Biochemist: The target is D-alanyl-D-alanine dipeptidase from Burkholderiales.

Target sequence: MTTPTHPLVSISAATHGVLLELAYATANNVAGQIIYARALCLLHRDAEVCLRRAVALAAQSGCRLKIFDAFRPQEAQLILWQTAPDRAYVADPQLGSNHTRGTALDLTLVDSTGAELDMGSGFDEMSQLSHHFNTAVSAQAQANRQLLLSIMEGAGFVHIAHEWWHYALPHPQRYPLLSSEALGPLNPMCSAH

Starting minibinder sequence: SYLEELYKDYREMVREDREDVIKFLREGGGELSDAERAVLALMERYMNKTLARIERLLEEEAQ

Folding the sequences together gives this model.
Amino acid sequence: MTTPTHPLVSISAATHGVLLELAYATANNVAGQIIYARALCLLHRDAEVCLRRAVALAAQSGCRLKIFDAFRPQEAQLILWQTAPDRAYVADPQLGSNHTRGTALDLTLVDSTGAELDMGSGFDEMSQLSHHFNTAVSAQAQANRQLLLSIMEGAGFVHIAHEWWHYALPHPQRYPLLSSEALGPLNPMCSAH
Amino acid sequence: SYLEELYKDYREMVREDREDVIKFLREGGGELSDAERAVLALMERYMNKTLARIERLLEEEAQ
């Protein structure tokens, strides 16, 4: 029997040149509680290939990527569904989230100093202001969202119209929801011990 | 189906956002810089790609 059957790889600043600010590993998130016991950033290996392309494209524009979330175990998705202030903006656990397939990430751009570019609304701000193509946000925010979109779609991800931060691999039906039970040391819901 | 209805709702949302961009360009076009106009043109192009992707998803669900 091989080690873990899940195709997840670890993402880090040292190995990928990204910044990590994993929202659900702190209490500062829409659910108001720490959801991940360990601050692990994981992606399906196909998404990790695309992320490396996105890092290179971002660097060509003088930017780096900051990741707010990536692989999200089904247990965490259920917590978000049950505790988020507006359940209409959280994916139904029955349909599953592309985060639980390992194929999606939530992110922004940062400049050379590490400061986030103005995107016109916050991560997880569930309103019309967060629609990718909203014209009520400033012209600079529109341009910054378009820059992120161009980088991420140029790398092989696809956007979703109502969340400017969210990108996923195309063809979600190719990627089953991943079970957290077989992750062993890669399970964000479990402490290292 | 539930997925079919979800895709139809998503399509309508993208169409409404697209109409807003078109209106913004029509009403403010002479006041926009070349850079601002280029951003809006790219936004419209990506929305058309999204609508095409949604139409394919709806066709797959109708089978």

Structural biologist: All structures and binding effects here are computed predictions, not experimental measurements.

Biochemist: The first step changes the binder's leucine 42 to tyrosine. What happens?

Structural biologist: It is predicted to bind far more weakly. Leu42, on helix 2, rests against the target's Gln146, whereas the variant cannot be placed reliably. The larger ring may fit poorly there. The start remains the running best.

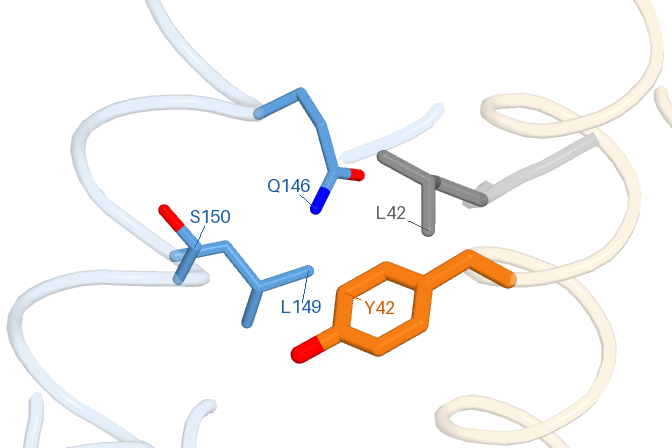
Leucine 42 to tyrosine, with the old side chain gray, the new one orange, and target residues Gln146, Leu149 and Ser150 blue. These views use one predicted model apiece and draw its polar contacts as dashes; the text follows the consensus of the predictions, so the two can differ.

Biochemist: What about phenylalanine 24 to lysine, on helix 1?

Structural biologist: The predicted effect is positive, making this the running best. Phe24 lies against the target's Thr135. Lysine keeps that contact and adds a hydrogen bond to the Thr135 backbone, which a phenyl ring cannot offer. That may outweigh the loss of the bond from the binder's Arg53 to the target's His159 backbone.

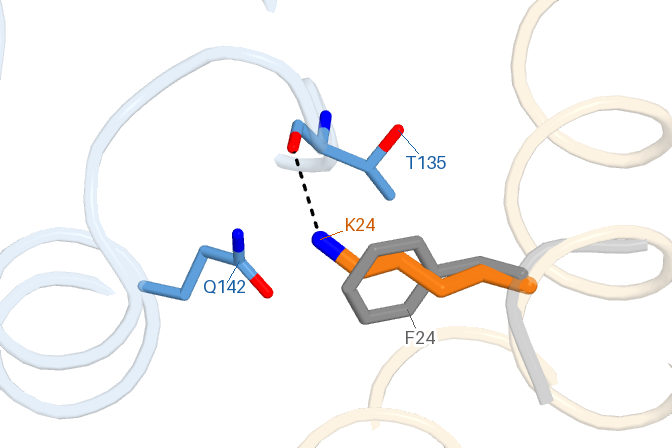
Phenylalanine 24 to lysine, with target Thr135 and Gln142.

Biochemist: And methionine 47 to alanine, on helix 2?

Structural biologist: Predicted binding is much weaker, so the edit is dropped. Met47 packs against the target's Phe133, and with alanine no dependable pose emerges. In this setting, a methyl group may cover too little of the ring.

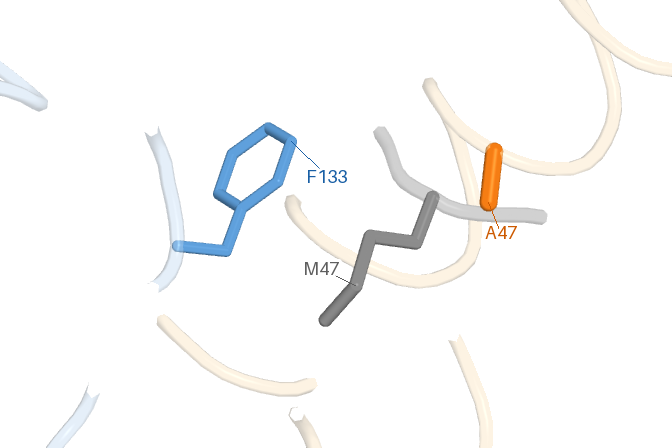
Methionine 47 to alanine, overlaid on the earlier pose, with target Phe133.

Biochemist: How does methionine 13 to leucine fare, on helix 1?

Structural biologist: The predicted effect is strongly negative, and methionine stays. Met13 sits against the target's His131 and His162, while the variant has no convincing placement. Both side chains are hydrophobic, so shape may be what matters.

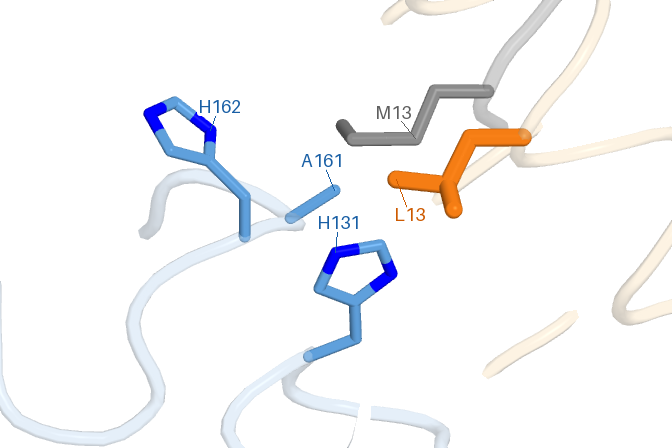
Methionine 13 to leucine, overlaid on the earlier pose, with target His131, Ala161 and His162.

Biochemist: What comes of tyrosine 10 to leucine, on the same helix?

Structural biologist: It is predicted to bind far more weakly than the running best and is set aside. Tyr10 touches the target's Ala161 and hydrogen-bonds to its backbone. Leucine's side chain cannot form that bond, which may be why the pose becomes uncertain.

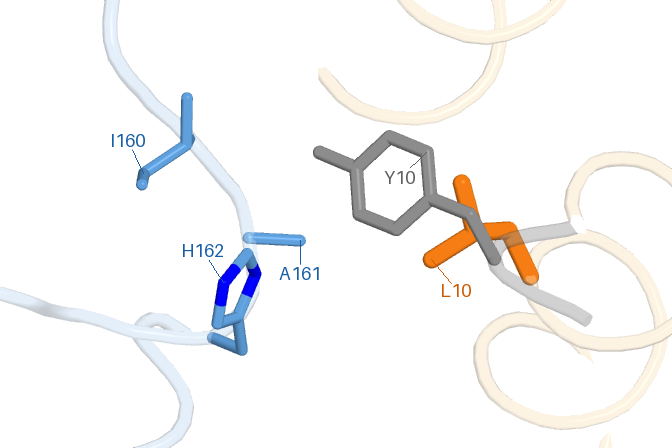
Tyrosine 10 to leucine, overlaid on the earlier pose, with target Ile160, Ala161 and His162.

Biochemist: This step pairs methionine 13 to tyrosine with lysine 24 to aspartate. The result?

Structural biologist: The predicted effect is negative, and neither is kept. Met13 meets the target's His131 and His162, and Lys24 bonds to its Thr135. Neither replacement holds a steady contact, and the binder sits differently. Aspartate lacks lysine's hydrogen-bond donor, but the two effects cannot be separated.

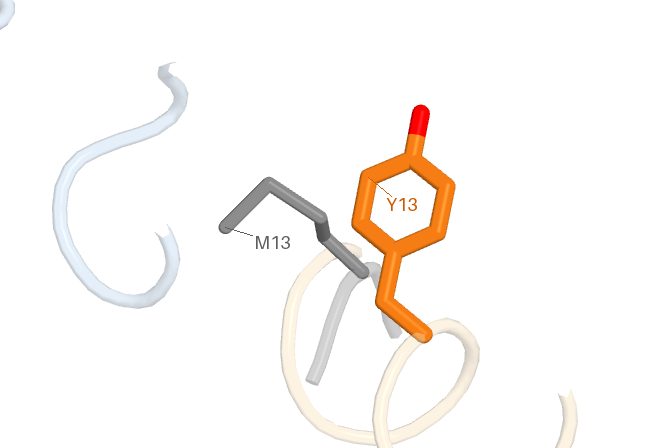
Methionine 13 to tyrosine, with the old binder overlaid on the new pose and no target residue near enough to draw.

Biochemist: And leucine 42 to histidine with arginine 53 to leucine, both on helix 2?

Structural biologist: The pair is predicted to bind much more weakly, so the running best stands. Leu42 contacts the target's Gln146, and Arg53 only grazes its Val158 and His159. The variant gives up a hydrophobic side chain at one site and a charge at the other, and has no reliable pose. Either edit could be responsible.

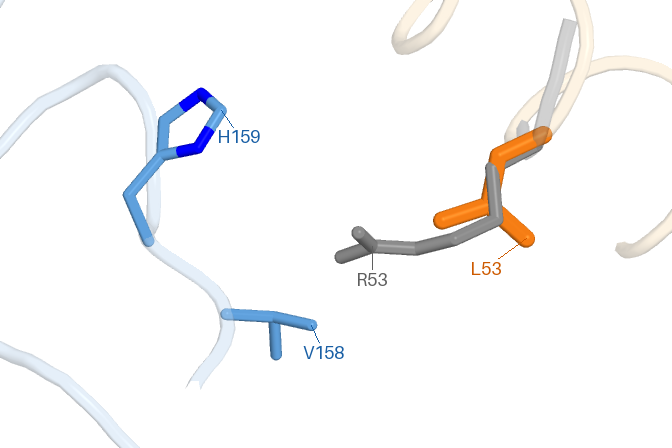
Arginine 53 to leucine, overlaid on the earlier pose, with target Val158 and His159.

Biochemist: What does leucine 40 to serine do, on that helix?

Structural biologist: It has a large negative predicted effect and is discarded. Leu40 merely brushes the target's Thr135 and Gln142, so contacts don't explain why the pose becomes unreliable. Perhaps leucine supports the binder's own fold in a way that small, polar serine cannot.

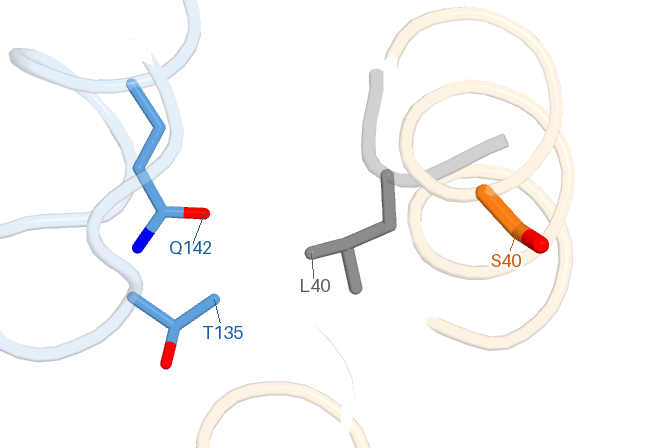
Leucine 40 to serine, overlaid on the earlier pose, with target Thr135 and Gln142.

Biochemist: How about tyrosine 46 to leucine, further along helix 2?

Structural biologist: That variant is predicted to bind far more weakly, and tyrosine stays. Tyr46 spans the target's Phe133, Gln146, Leu149 and Glu153. Leucine yields no trustworthy placement, possibly lacking the reach and polar tip for this partly hydrophobic, partly polar patch.

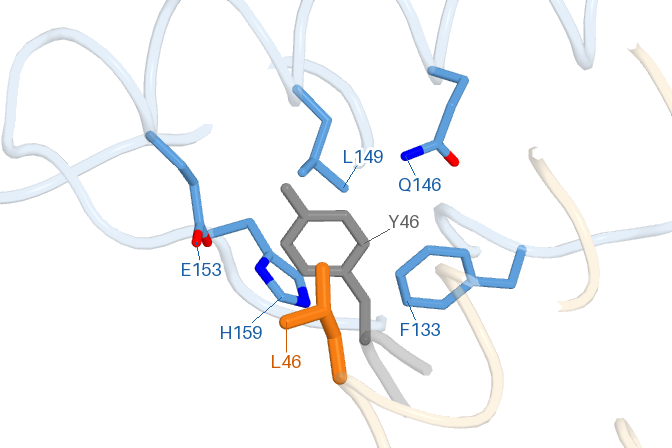
Tyrosine 46 to leucine, overlaid on the earlier pose, with target Phe133, Gln146, Leu149, Glu153 and His159.

Biochemist: And valine 39 to asparagine, also on helix 2?

Structural biologist: The predicted effect is negative, so valine remains. Val39 nestles against the target's Gln142 and Ala143, and asparagine trades that packing for a hydrogen bond to Gln142. The binder's Met43 gains contact with Gln142, but its Tyr46 loses the target's Gln146 and Glu153. The new bond apparently fails to repay the lost packing.

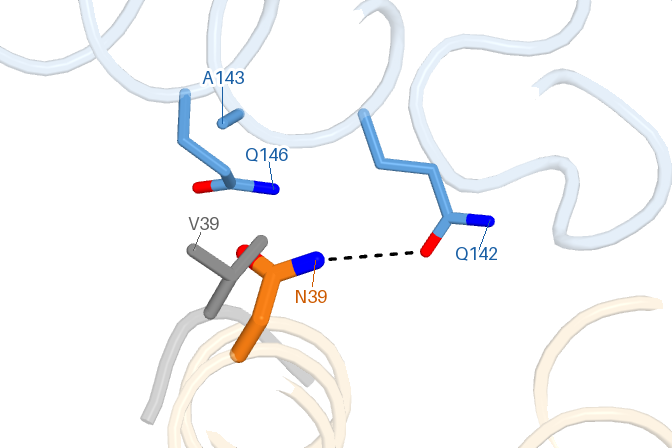
Valine 39 to asparagine, with target Gln142, Ala143 and Gln146.

Biochemist: What happens with tyrosine 10 to arginine?

Structural biologist: It is predicted to bind more weakly and is not kept. Arginine leans on the target's His162, giving up tyrosine's packing and backbone bond at Ala161. That again suggests the Ala161 contact matters.

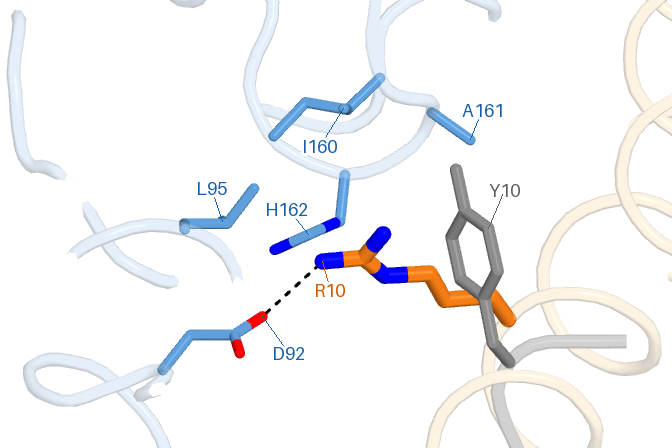
Tyrosine 10 to arginine, with target Asp92, Leu95, Ile160, Ala161 and His162.

Biochemist: And tyrosine 46 to arginine?

Structural biologist: This is predicted to bind more tightly and becomes the running best, alongside Lys24. Arginine loses the target's Glu153 but retains Phe133 and Leu149, and hydrogen-bonds to Ser150 and to both the side chain and backbone of Gln146. Its long carbon stem and polar tip seem to suit this mixed patch. Elsewhere, the binder's Val21 gains the target's Thr135, and Met43 gains Gln142 and Gln146, while the binder's Leu42 leaves Gln146.

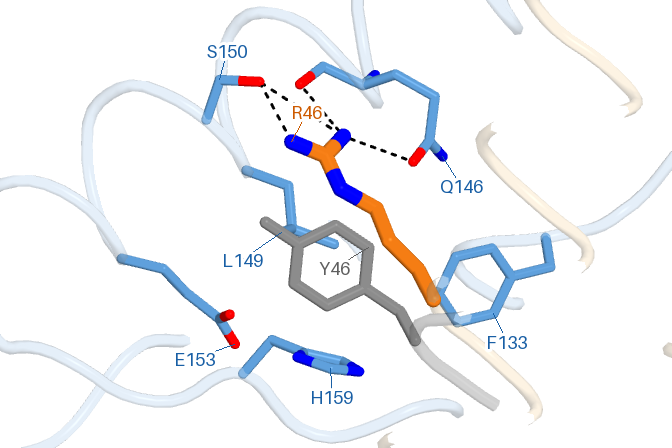
Tyrosine 46 to arginine, with target Phe133, Gln146, Leu149, Ser150, Glu153 and His159.

Biochemist: What about tyrosine 10 to glutamate?

Structural biologist: The predicted effect is positive, and the edit joins the running best. Like tyrosine, glutamate touches the target's Ala161 and bonds to its backbone, so the ring appears dispensable. Its carboxylate may be the better hydrogen-bond acceptor. The binder's Thr50 also gains packing against the target's His159.

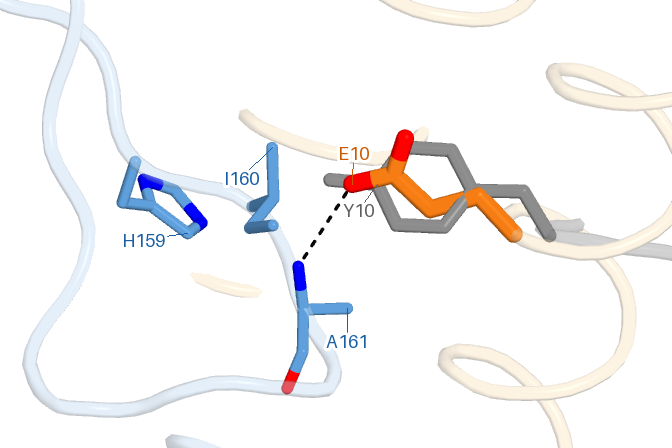
Tyrosine 10 to glutamate, with target His159, Ile160 and Ala161.

Biochemist: This step combines methionine 13 to valine with methionine 47 to alanine. How does it fare?

Structural biologist: The variant is predicted to bind more tightly, so both edits carry forward. Val13 keeps the target's His131 and His162 but loses Ala161. Ala47 still meets the target's Phe133, which the binder's Asp17 now contacts too. Smaller side chains might let the helices settle closer. Yet Ala47 alone is strongly unfavorable in the earlier design, and the contacts don't explain the difference. Neither edit can take sole credit.

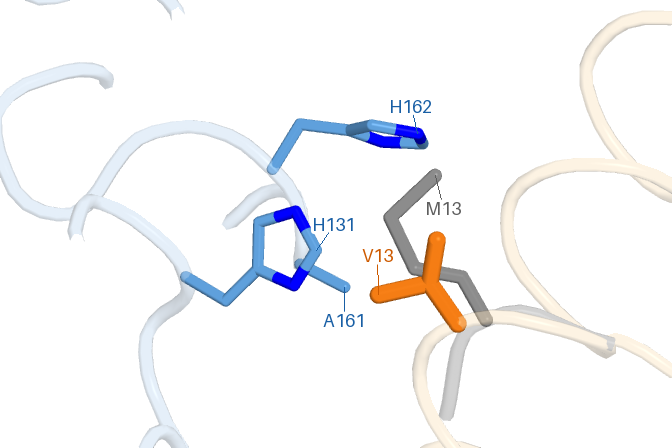
Methionine 13 to valine, with target His131, Ala161 and His162.

Biochemist: What does leucine 40 to tyrosine do?

Structural biologist: Predicted binding is far weaker, and leucine stays. Leu40 still only skims the target's Thr135 and Gln142, and the variant has no dependable pose. With serine also disfavored, the position may need a medium-sized hydrophobic residue.

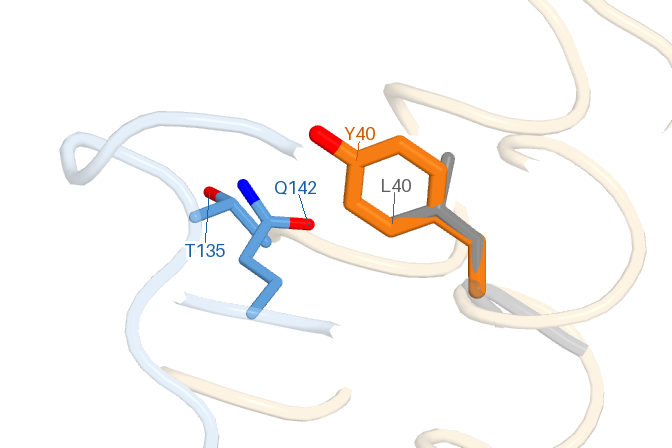
Leucine 40 to tyrosine, overlaid on the earlier pose, with target Thr135 and Gln142.

Biochemist: And glutamate 10 to serine with leucine 40 to lysine?

Structural biologist: Together their predicted effect is strongly negative, and both are dropped. The binder can no longer be placed with confidence. Serine may be too short for Glu10's bond to the target's Ala161, while lysine puts a charge where Leu40 lightly touches the target's Thr135 and Gln142. Either could contribute.

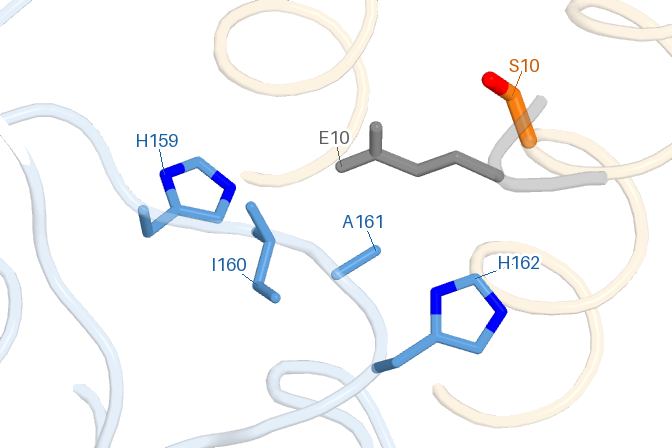
Glutamate 10 to serine, overlaid on the earlier pose, with target His159, Ile160, Ala161 and His162.

Biochemist: Which design is best overall?

Structural biologist: The one carrying Glu10, Val13, Lys24, Arg46 and Ala47, which is predicted to bind far more tightly than the start.

Its sequence: SYLEELYKDEREVVREDREDVIKKLREGGGELSDAERAVLALMERRANKTLARIERLLEEEAQ

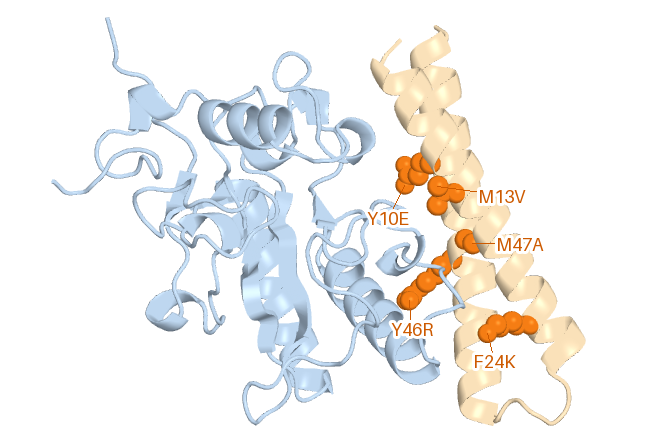
The final complex, with the target pale blue, the binder pale orange, and side chains that differ from the start as orange spheres.

Biochemist: So what does this target want from a binder?

Structural biologist: The predictions favor polar side chains with enough reach to hydrogen-bond: Glu10 to the target's Ala161 backbone, Lys24 to its Thr135 backbone, and Arg46 to its Gln146 and Ser150. In support, the binder's Asp17 bonds to the target's His131, and its Thr50 and Arg53 to the target's His159, with Arg53 also forming a salt bridge to Glu153.

They also favor nonpolar packing, with the binder's Val14, Met43 and Ala47 around the target's Phe133, Val13 against its His131 and His162, and Val39 against its Gln142 and Ala143. Val13 and Ala47 are supported only as a pair, in a binder that already has Glu10 and Arg46.

On the binder, the predictions argue against leucine at 10, 13 or 46, arginine at 10, asparagine at 39 and tyrosine at 42. They also favor keeping Leu40, however little of the target it touches.